The site on 2,5-dichloro-2,5-cyclohexadiene-1,4-diol dehydrogenase is a patchwork of aliphatic side chains, exposed loop backbone and charged groups. A binder has to cover the nonpolar surface while compensating the polar atoms it cuts off from water. Nothing here rests on measurement: structures and outcomes alike are computed.

Target sequence: MNRFTGKTVLVTGAGSGLGRAIALAFAAEGATVVGAGRTAASLDETVGLIEAAGGTAAAVTADVTDSGQVHGLVRESVARFGGLDIAVNNAGILRGTVPVGEVSEEDWDAVLRTNVTGVWLAMKHEIAHMRENGGGAIVNISSNLGAHLRIRNAAAYITSKAAVSALTRAAALDHIHQGIRINAVSPGASAAPMSLRPGETEADRAERVKSENPLGRVAKAEEVAAAVLYLASSEAGAVVGTDLVIDSGASA

Starting minibinder, 66 residues: MNPPLYLAQMAAQFVEPSDDDPPVEINSDEPLTDEQRAFARDFLASLDPDDTPEIIVIGSDGDVVR

A model of the two together, with the target as the first chain:
């Protein structure tokens, strides 16, 4: 399909993983994709994959924790491609995987700064452009580990992603009158090993995966990307401030 | 719930690799079981090092899988 022909889409954290899958999906539907992240080589690989498939993309390095670099990222997107219609705020980190009382102040601060402040800074500059240029759509990548599900030894991450979900709802209310729709996607884990464990049969593995994920498997990155594309599309015109969980039932 | 294995999967999916970042450390409250070690070893070996951060899984006894 070509739902995004003529649209310029910014994806942060586009050098790998989910961000790469999202960038590829937008480009496959006709978008011009600006891939942003901290590592030029990883971004160049994403751009190469898009260009090899016949799409249009550019790489721009930026640290989402630096307001000046985020402002520059938005400005560069506009200067190179004439606008910014859709933004996907996907950059994030995971640190401090210890009980909450044992998390270092350094890890706590780093997680909150990247995962919360970074999303806020990205939206601040994206909205500043969109409100003067006919509106737009923003999709924040949250997580099921946050507002939806808790596990031990993830308190800083869980706190940060619950904050992203709340921030999304607040920003959506503040800016819908300017034609800017803002939503979140809350994915679960998507990678799983193929190997049998010692003493495990094929049937045992199947039951183990099912007990952790009611669907019987984790979501594919492409399935998460499909949800992001829907929320960014004109088909989602009435969707304002949602947090769409895609975790194979893990948090249901 | 088995938090170290789920967190390792989340790190591989959501964290951008960077030469400037320390490895993502995934700490368990308990010594890793043989099952957990085998899972972590197979999972980490399956990752493309150019496309994922360095991830290490650490048991409470200091046992490390990378």
């Amino acid at each position: 399909m070509n739902r995004f022909t003529g649209k310029t889409v910014l994806v942060t954290g586009a050098g790998s993983g989910l961000g790469r899958a999202i960038a590829l999906a937008f480009a496959a539907e006709g978008a011009t994709v600006v891939g942003a992240g901290r590592t030029a080589a990883s971004l160049d690989e994403t751009v190469g994959l898009i260009e090899a498939a016949g799409g249009t993309a550019a790489a721009v390095t930026a640290d989402v924790t630096d307001s000046g670099q985020v402002h520059g990222l938005v400005r560069e997107s506009v200067a190179r491609f004439g606008g910014l219609d859709i933004a996907v705020n996907n950059a994030g980190i995971l640190r401090g995987t210890v009980p909450v009382g044992e998390v270092s102040e350094e890890d706590w601060d780093a997680v909150l700064r990247t995962n919360v402040t970074g999303v806020w800074l990205a939206m601040k500059h994206e909205i500043a452009h969109m409100r003067e240029n006919g509106g737009g759509a923003i999709v924040n990548i949250s997580s099921n580990l946050g507002a939806h599900l808790r596990i031990r030894n993830a308190a800083a991450y869980i706190t940060s992603k619950a904050a992203v979900s709340a921030l999304t709802r607040a920003a959506a209310l503040d800016h819908i009158h300017q034609g800017i729709r803002i939503n979140a996607v809350s994915p679960g884990a998507s990678a799983a090993p193929m190997s049998l464990r010692p003493g495990e049969t094929e049937a045992d593995r199947a039951e183990r995966v099912k007990s952790e994920n009611p669907l019987g498997r984790v979501a594919k990155a492409e399935e998460v990307a499909a949800a992001v594309l829907y929320l960014a599309s004109s088909e989602a015109g009435a969707v304002v401030g949602t947090d769409l969980v895609i975790d194979s039932g893990a948090s249901a | 719930m088995n938090p170290p294995l789920y967190l390792a999967q989340m790190a591989a999916q959501f964290v951008e690799p960077s030469d400037d970042d320390p490895p993502v450390e995934i700490n368990s409250d308990e010594p890793l079981t043989d099952e957990q070690r085998a899972f972590a070893r197979d999972f980490l070996a399956s990752l493309d090092p150019d496309d994922t951060p360095e991830i290490i899984v650490i048991g409470s006894d200091g046992d490390v899988v990378r």

The binder lays its first helix across the site, and a loop, a strand and a second helix meet the surrounding surface. Each step is compared with the working design, the best variant up to that point.

Relative to the starting design, Met10→Asp is predicted to bind worse. Met10, in the binder's first helix, rests against target Leu145, Gly188 and Ala189, whereas the aspartate variant cannot be placed reliably. A short carboxylate is presumably costly to bury against this uncharged surface. Methionine stays.

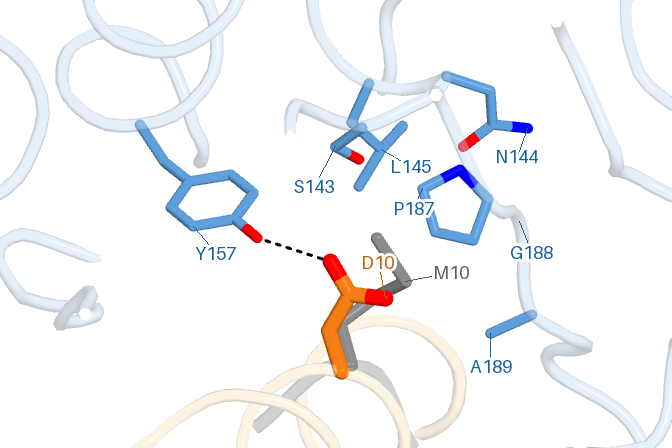
Met10→Asp near target Leu145, Gly188 and Ala189, with the old side chain gray, the new one orange and target residues blue. Here and below, any dashes link polar atoms that lie close in one sampled model; the discussion ignores those that don't recur across predictions.

The predicted verdict on Phe39→Ala + Leu44→Lys + Asp51→Asn is roughly steady binding. Position 39, in the second helix, gives up its packing against target Pro193, and position 44 makes no lasting contact in either form. Asn51 hydrogen-bonds to target Arg20 in place of a salt bridge and loses a backbone bond to Ser16, but also removes a like charge near Glu45. These effects may be small or may cancel. The working design is unchanged.

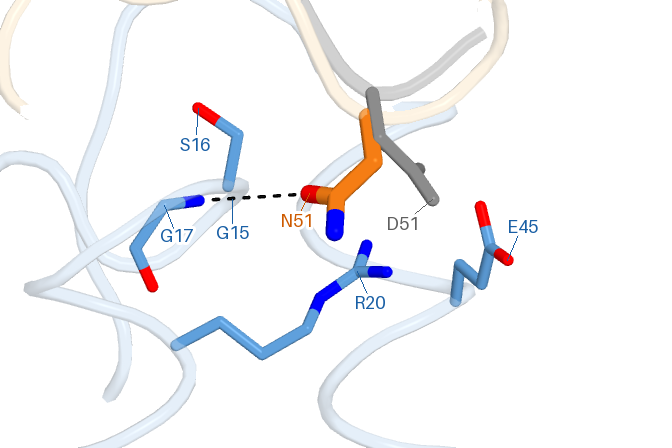
Asp51→Asn with target Ser16, Arg20 and Glu45.

Here Phe39→Asp is examined, and modelled binding is enhanced. The ring that lay against target Pro193 gives way to a carboxylate that touches Met194 and forms salt bridges with Arg197 and Arg208. Binder Leu5 also reaches Met194, and binder Gln13 bonds to the backbone of target Ala191. Since the alanine-containing variant brings no gain, the benefit likely comes from charge pairing more than from losing the ring. Asp39 is carried forward.

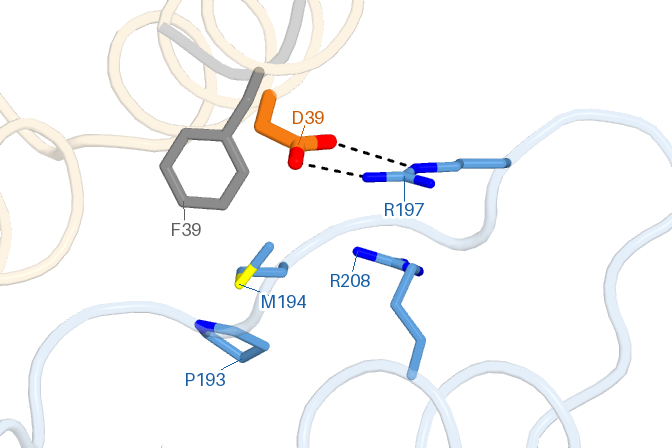
Phe39→Asp with target Pro193, Met194, Arg197 and Arg208.

Against the working design, Ala11→Val is expected to bind far worse. The alanine, in the first helix, only grazes target Leu94, while valine packs against it. Elsewhere, binder Leu5 leaves target Met194 and binder Asp51 again nears target Glu45. The branched side chain may disturb the seating of the helix, and valine is also a poorer helix former. Alanine stays.

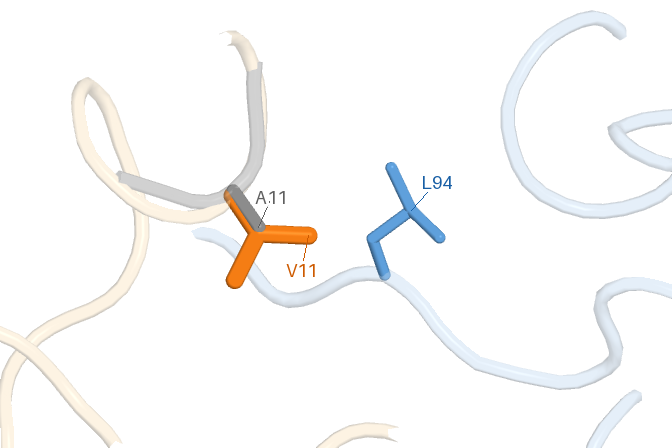
Ala11→Val beside target Leu94.

For Glu35→Trp, the computed verdict is worsened binding. Glu35, in the second helix, forms a salt bridge with target Arg197. Tryptophan lies against Arg197 and Pro198 but cannot pair charges, and binder Gln13 loses contacts with target Ala189 and Ala191 as binder Gln9 picks up Ala191. The added packing apparently does not repay these losses, and the replacement is dropped.

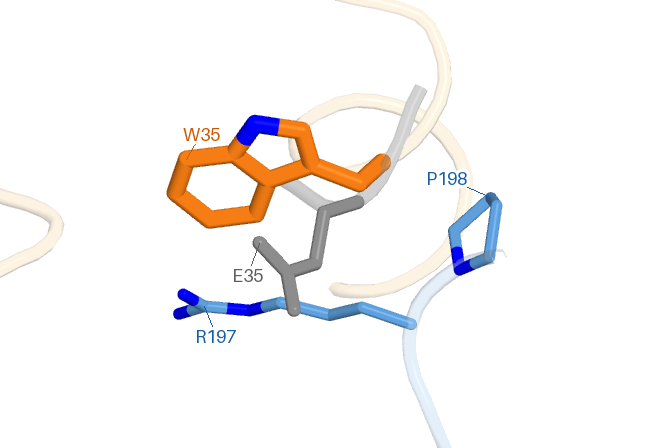
Glu35→Trp with target Arg197 and Pro198.

The next step examines Ala11→Asp, which greatly diminishes predicted binding. Alanine's light touch on target Leu94 has no counterpart to inspect, because the variant has no dependable bound structure. Together with the valine result, this suggests a tight spot that suits neither added bulk nor a carboxylate. Ala11 is retained.

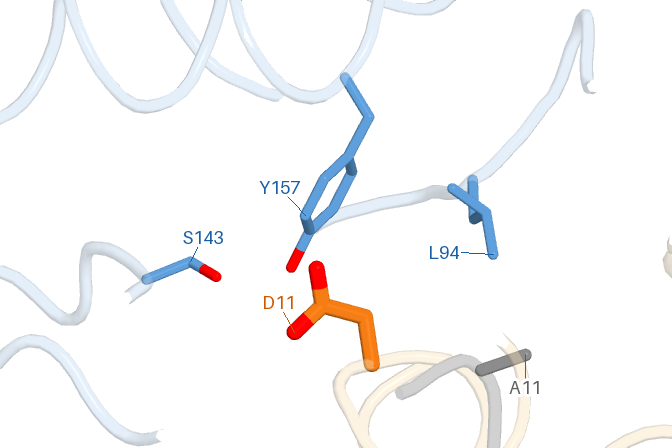
Ala11→Asp, laid onto the working design's pose, with target Leu94, Ser143 and Tyr157.

Compared with the working design, Leu7→Gly + Phe14→Asp + Ser46→Asp is predicted to bind far worse. Beforehand, Leu7 packs against target Ile151 and Ala154, Phe14 sits loosely near target Asn90, Gly92 and Tyr157, and Ser46 skims target Ala192. The variant's placement is uncertain. Glycine would remove packing and loosen the helix, but no single replacement can be blamed, and none is kept.

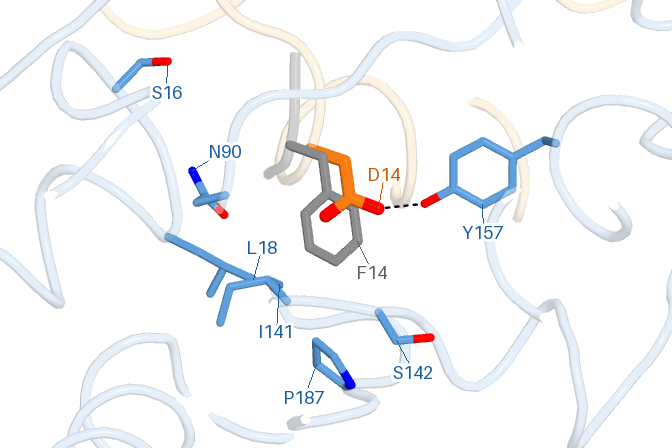
Phe14→Asp with target Asn90, Ile141 and Tyr157.

The modelled verdict on Asn27→Glu is much worsened binding. From the binder's strand, Asn27 hydrogen-bonds to target Thr97 through both side chain and backbone. Glutamate keeps the contacts with target Val98 and Asn153 but loses those with Thr97, plausibly because it is longer and its side chain cannot donate a hydrogen bond. Asparagine stays.

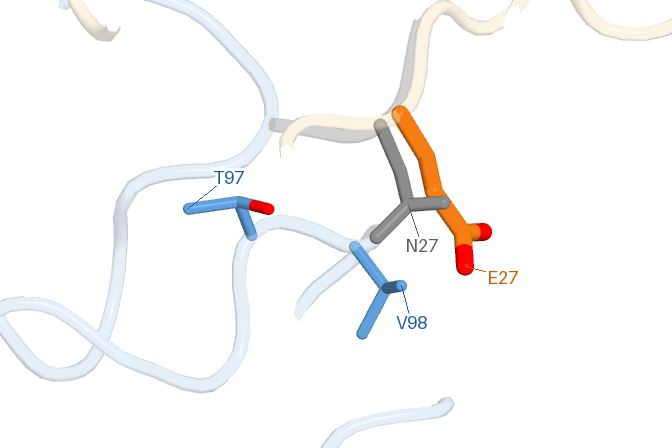
Asn27→Glu with target Thr97 and Val98.

With Pro3→Glu + Asp29→Ser + Asp42→Leu, predicted binding is enhanced. Proline scarcely reaches target Ile151 and Arg152, whereas Glu3 packs against both, bonds to the Arg152 backbone and pairs with its charge. Ser29 gives up a salt bridge to that arginine and hydrogen-bonds to target Asn153, while Leu42 makes fuller contact with target Ser195. Their separate contributions are unresolved, and all three enter the working design.

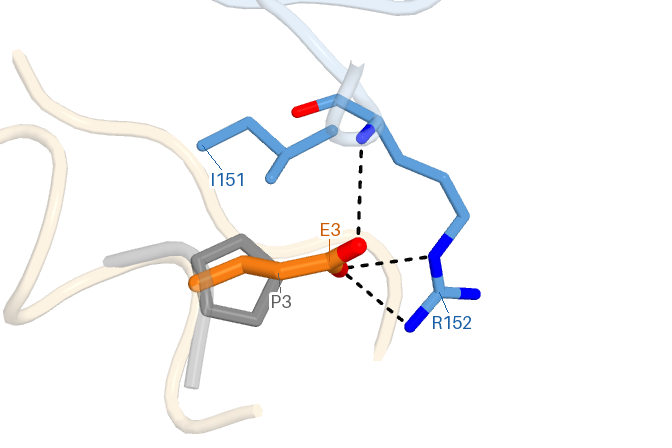
Pro3→Glu with target Ile151 and Arg152.

Relative to this new working design, Tyr6→Ala + Leu7→Phe + Glu16→Ala is expected to bind far worse. Tyr6 hydrogen-bonds to target Asn144 and the Ala189 backbone while covering Leu145 and Ile151. Leu7 fits among target Leu94, Ile151 and Ala154, and Glu16 bonds to the backbone of target Arg38 and Thr39. No trustworthy complex emerges for the variant. Either truncation, or crowding by phenylalanine, could be responsible, and the set is dropped.

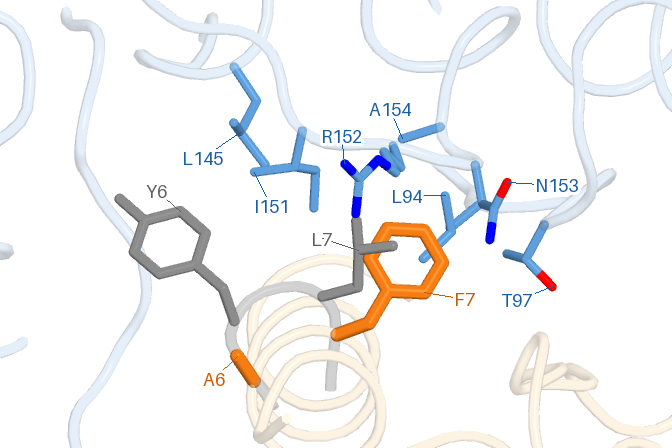
Tyr6→Ala + Leu7→Phe with target Leu94, Leu145, Ile151 and Ala154.

For Phe14→Glu, the computed verdict is improved binding. At the end of the first helix, the ring only brushes its neighbours. Glutamate packs against target Gly92 and Tyr157, hydrogen-bonds to that tyrosine and forms a salt bridge with Lys161. The pocket seems to reward a partner for its polar groups. The earlier aspartate may have been too short, or masked by its companion replacements. Glu14 is carried forward.

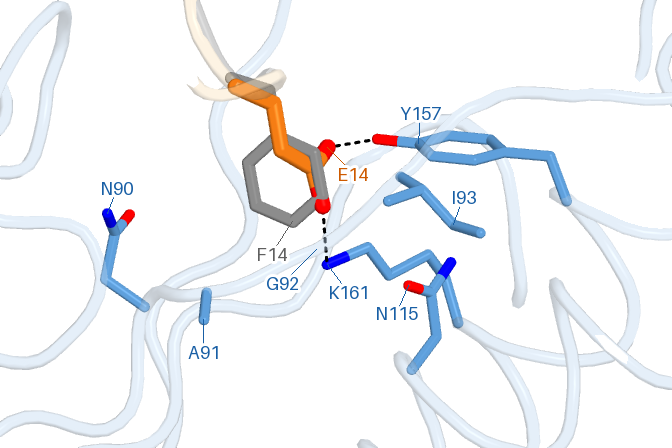
Phe14→Glu with target Gly92, Tyr157 and Lys161.

Here Met10→Gln + Glu16→Ala + Leu32→Pro is examined, and expected binding is greatly diminished. In the working design, Met10 lies against target Leu145 and Gly188, and Glu16 holds target Arg38 and Thr39 through hydrogen bonds and a salt bridge to the arginine. Leu32 has no persistent target contact, although proline could reshape its loop. The variant cannot be positioned with confidence, so the cause stays open. None of these is adopted.

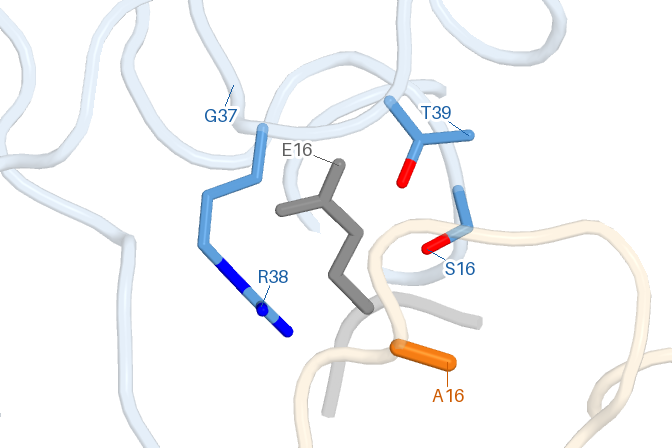
Glu16→Ala, laid onto the working design's pose, with target Gly37, Arg38 and Thr39.

Set against the working design, Gln13→Tyr is predicted to bind worse. This first-helix glutamine hydrogen-bonds to the backbone of target Gly188, Ser190 and Ala191 and to the Ser190 side chain. Tyrosine keeps the main-chain bond to target Leu18 and packs against Gly17, Ala191 and Ala221, but the side-chain network disappears. The amide appears better matched to this loop, and it stays.

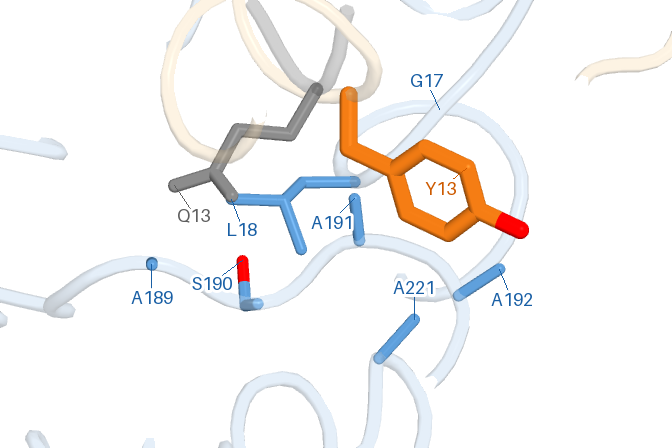
Gln13→Tyr with target Gly17, Leu18, Ser190, Ala191 and Ala221.

The predicted verdict on Glu14→Phe + Ser29→Asp + Asp39→Ala is sharply worsened binding. Phe14 rests on target Leu18 and Pro187 without the polar links to Tyr157 and Lys161, and Ala39 cannot pair with target Arg197. Asp29 regains target Arg152, while binder Glu3 loses its packing and backbone bond there, and the binder shifts. This fits a role for the acids at 14 and 39 without isolating either. The working design stands.

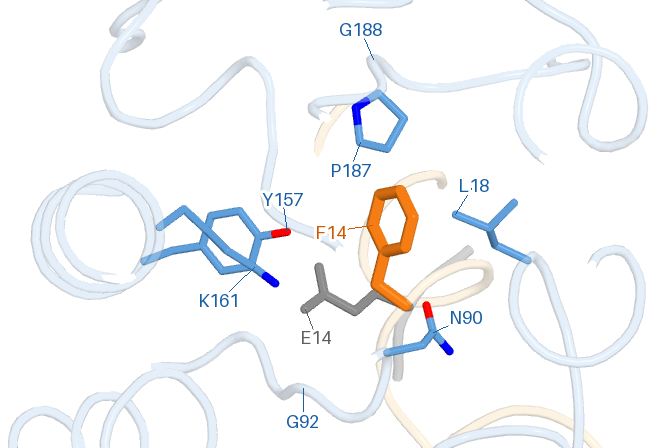
Glu14→Phe with target Leu18, Tyr157, Lys161 and Pro187.

With Glu3→Pro + Ser18→Asp + Leu42→Asp, modelled binding is diminished. Pro3 still touches target Ile151 but lets go of Arg152, and Asp42 hardly meets target Ser195. A new salt bridge from binder Asp18 to target Arg38 apparently does not compensate. Because Ser29 remains, the result suggests that Glu3, Leu42 or both contribute to the earlier predicted gain. These replacements are not kept.

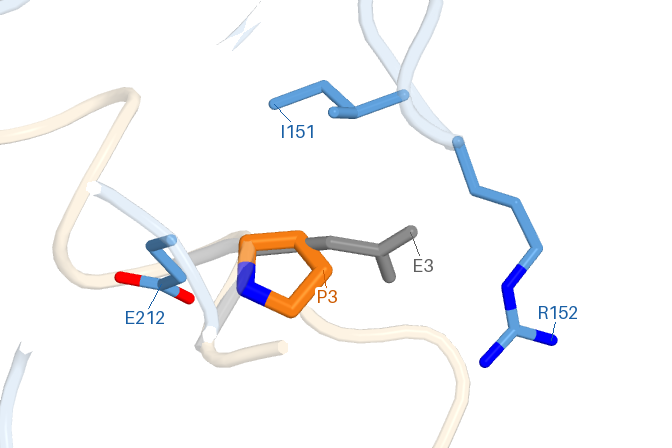
Glu3→Pro with target Ile151, Arg152 and Glu212.

The best design in the series carries Pro3→Glu + Phe14→Glu + Asp29→Ser + Phe39→Asp + Asp42→Leu. It is predicted to bind far better than the start, with a confidently modelled interface.

Final sequence: MNEPLYLAQMAAQEVEPSDDDPPVEINSSEPLTDEQRADARLFLASLDPDDTPEIIVIGSDGDVVR

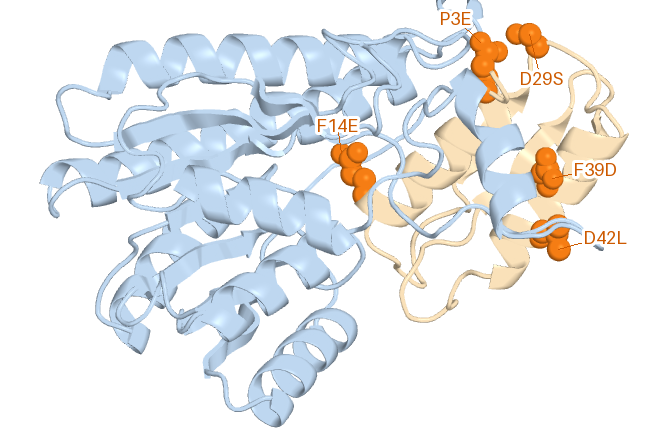
The whole final complex, with the target pale blue, the binder pale orange and side chains that differ from the start as orange spheres.

The predictions favor binder acids that reach the target's basic groups: Glu14 at Lys161 and Tyr157, and Glu35 and Asp39 at Arg197. Glu3 at target Arg152 and Glu16 at target Arg38 fit this pattern, though they, like Ser29 and Leu42, are tested only in combination. Amides are favored where the target offers backbone and hydroxyls, with Gln13 at the Gly188 to Ala191 loop and Asn27 at Thr97.

Along the binder's first helix, the predictions favor methionine at 10, a small alanine at 11 and, less directly, Tyr6 and Leu7 against the target's aliphatic residues. They disfavor aspartate at 10 or 11, branching at 11, glutamate at 27, and aromatic rings in place of the polar side chains at 13, 14, 35 and 39.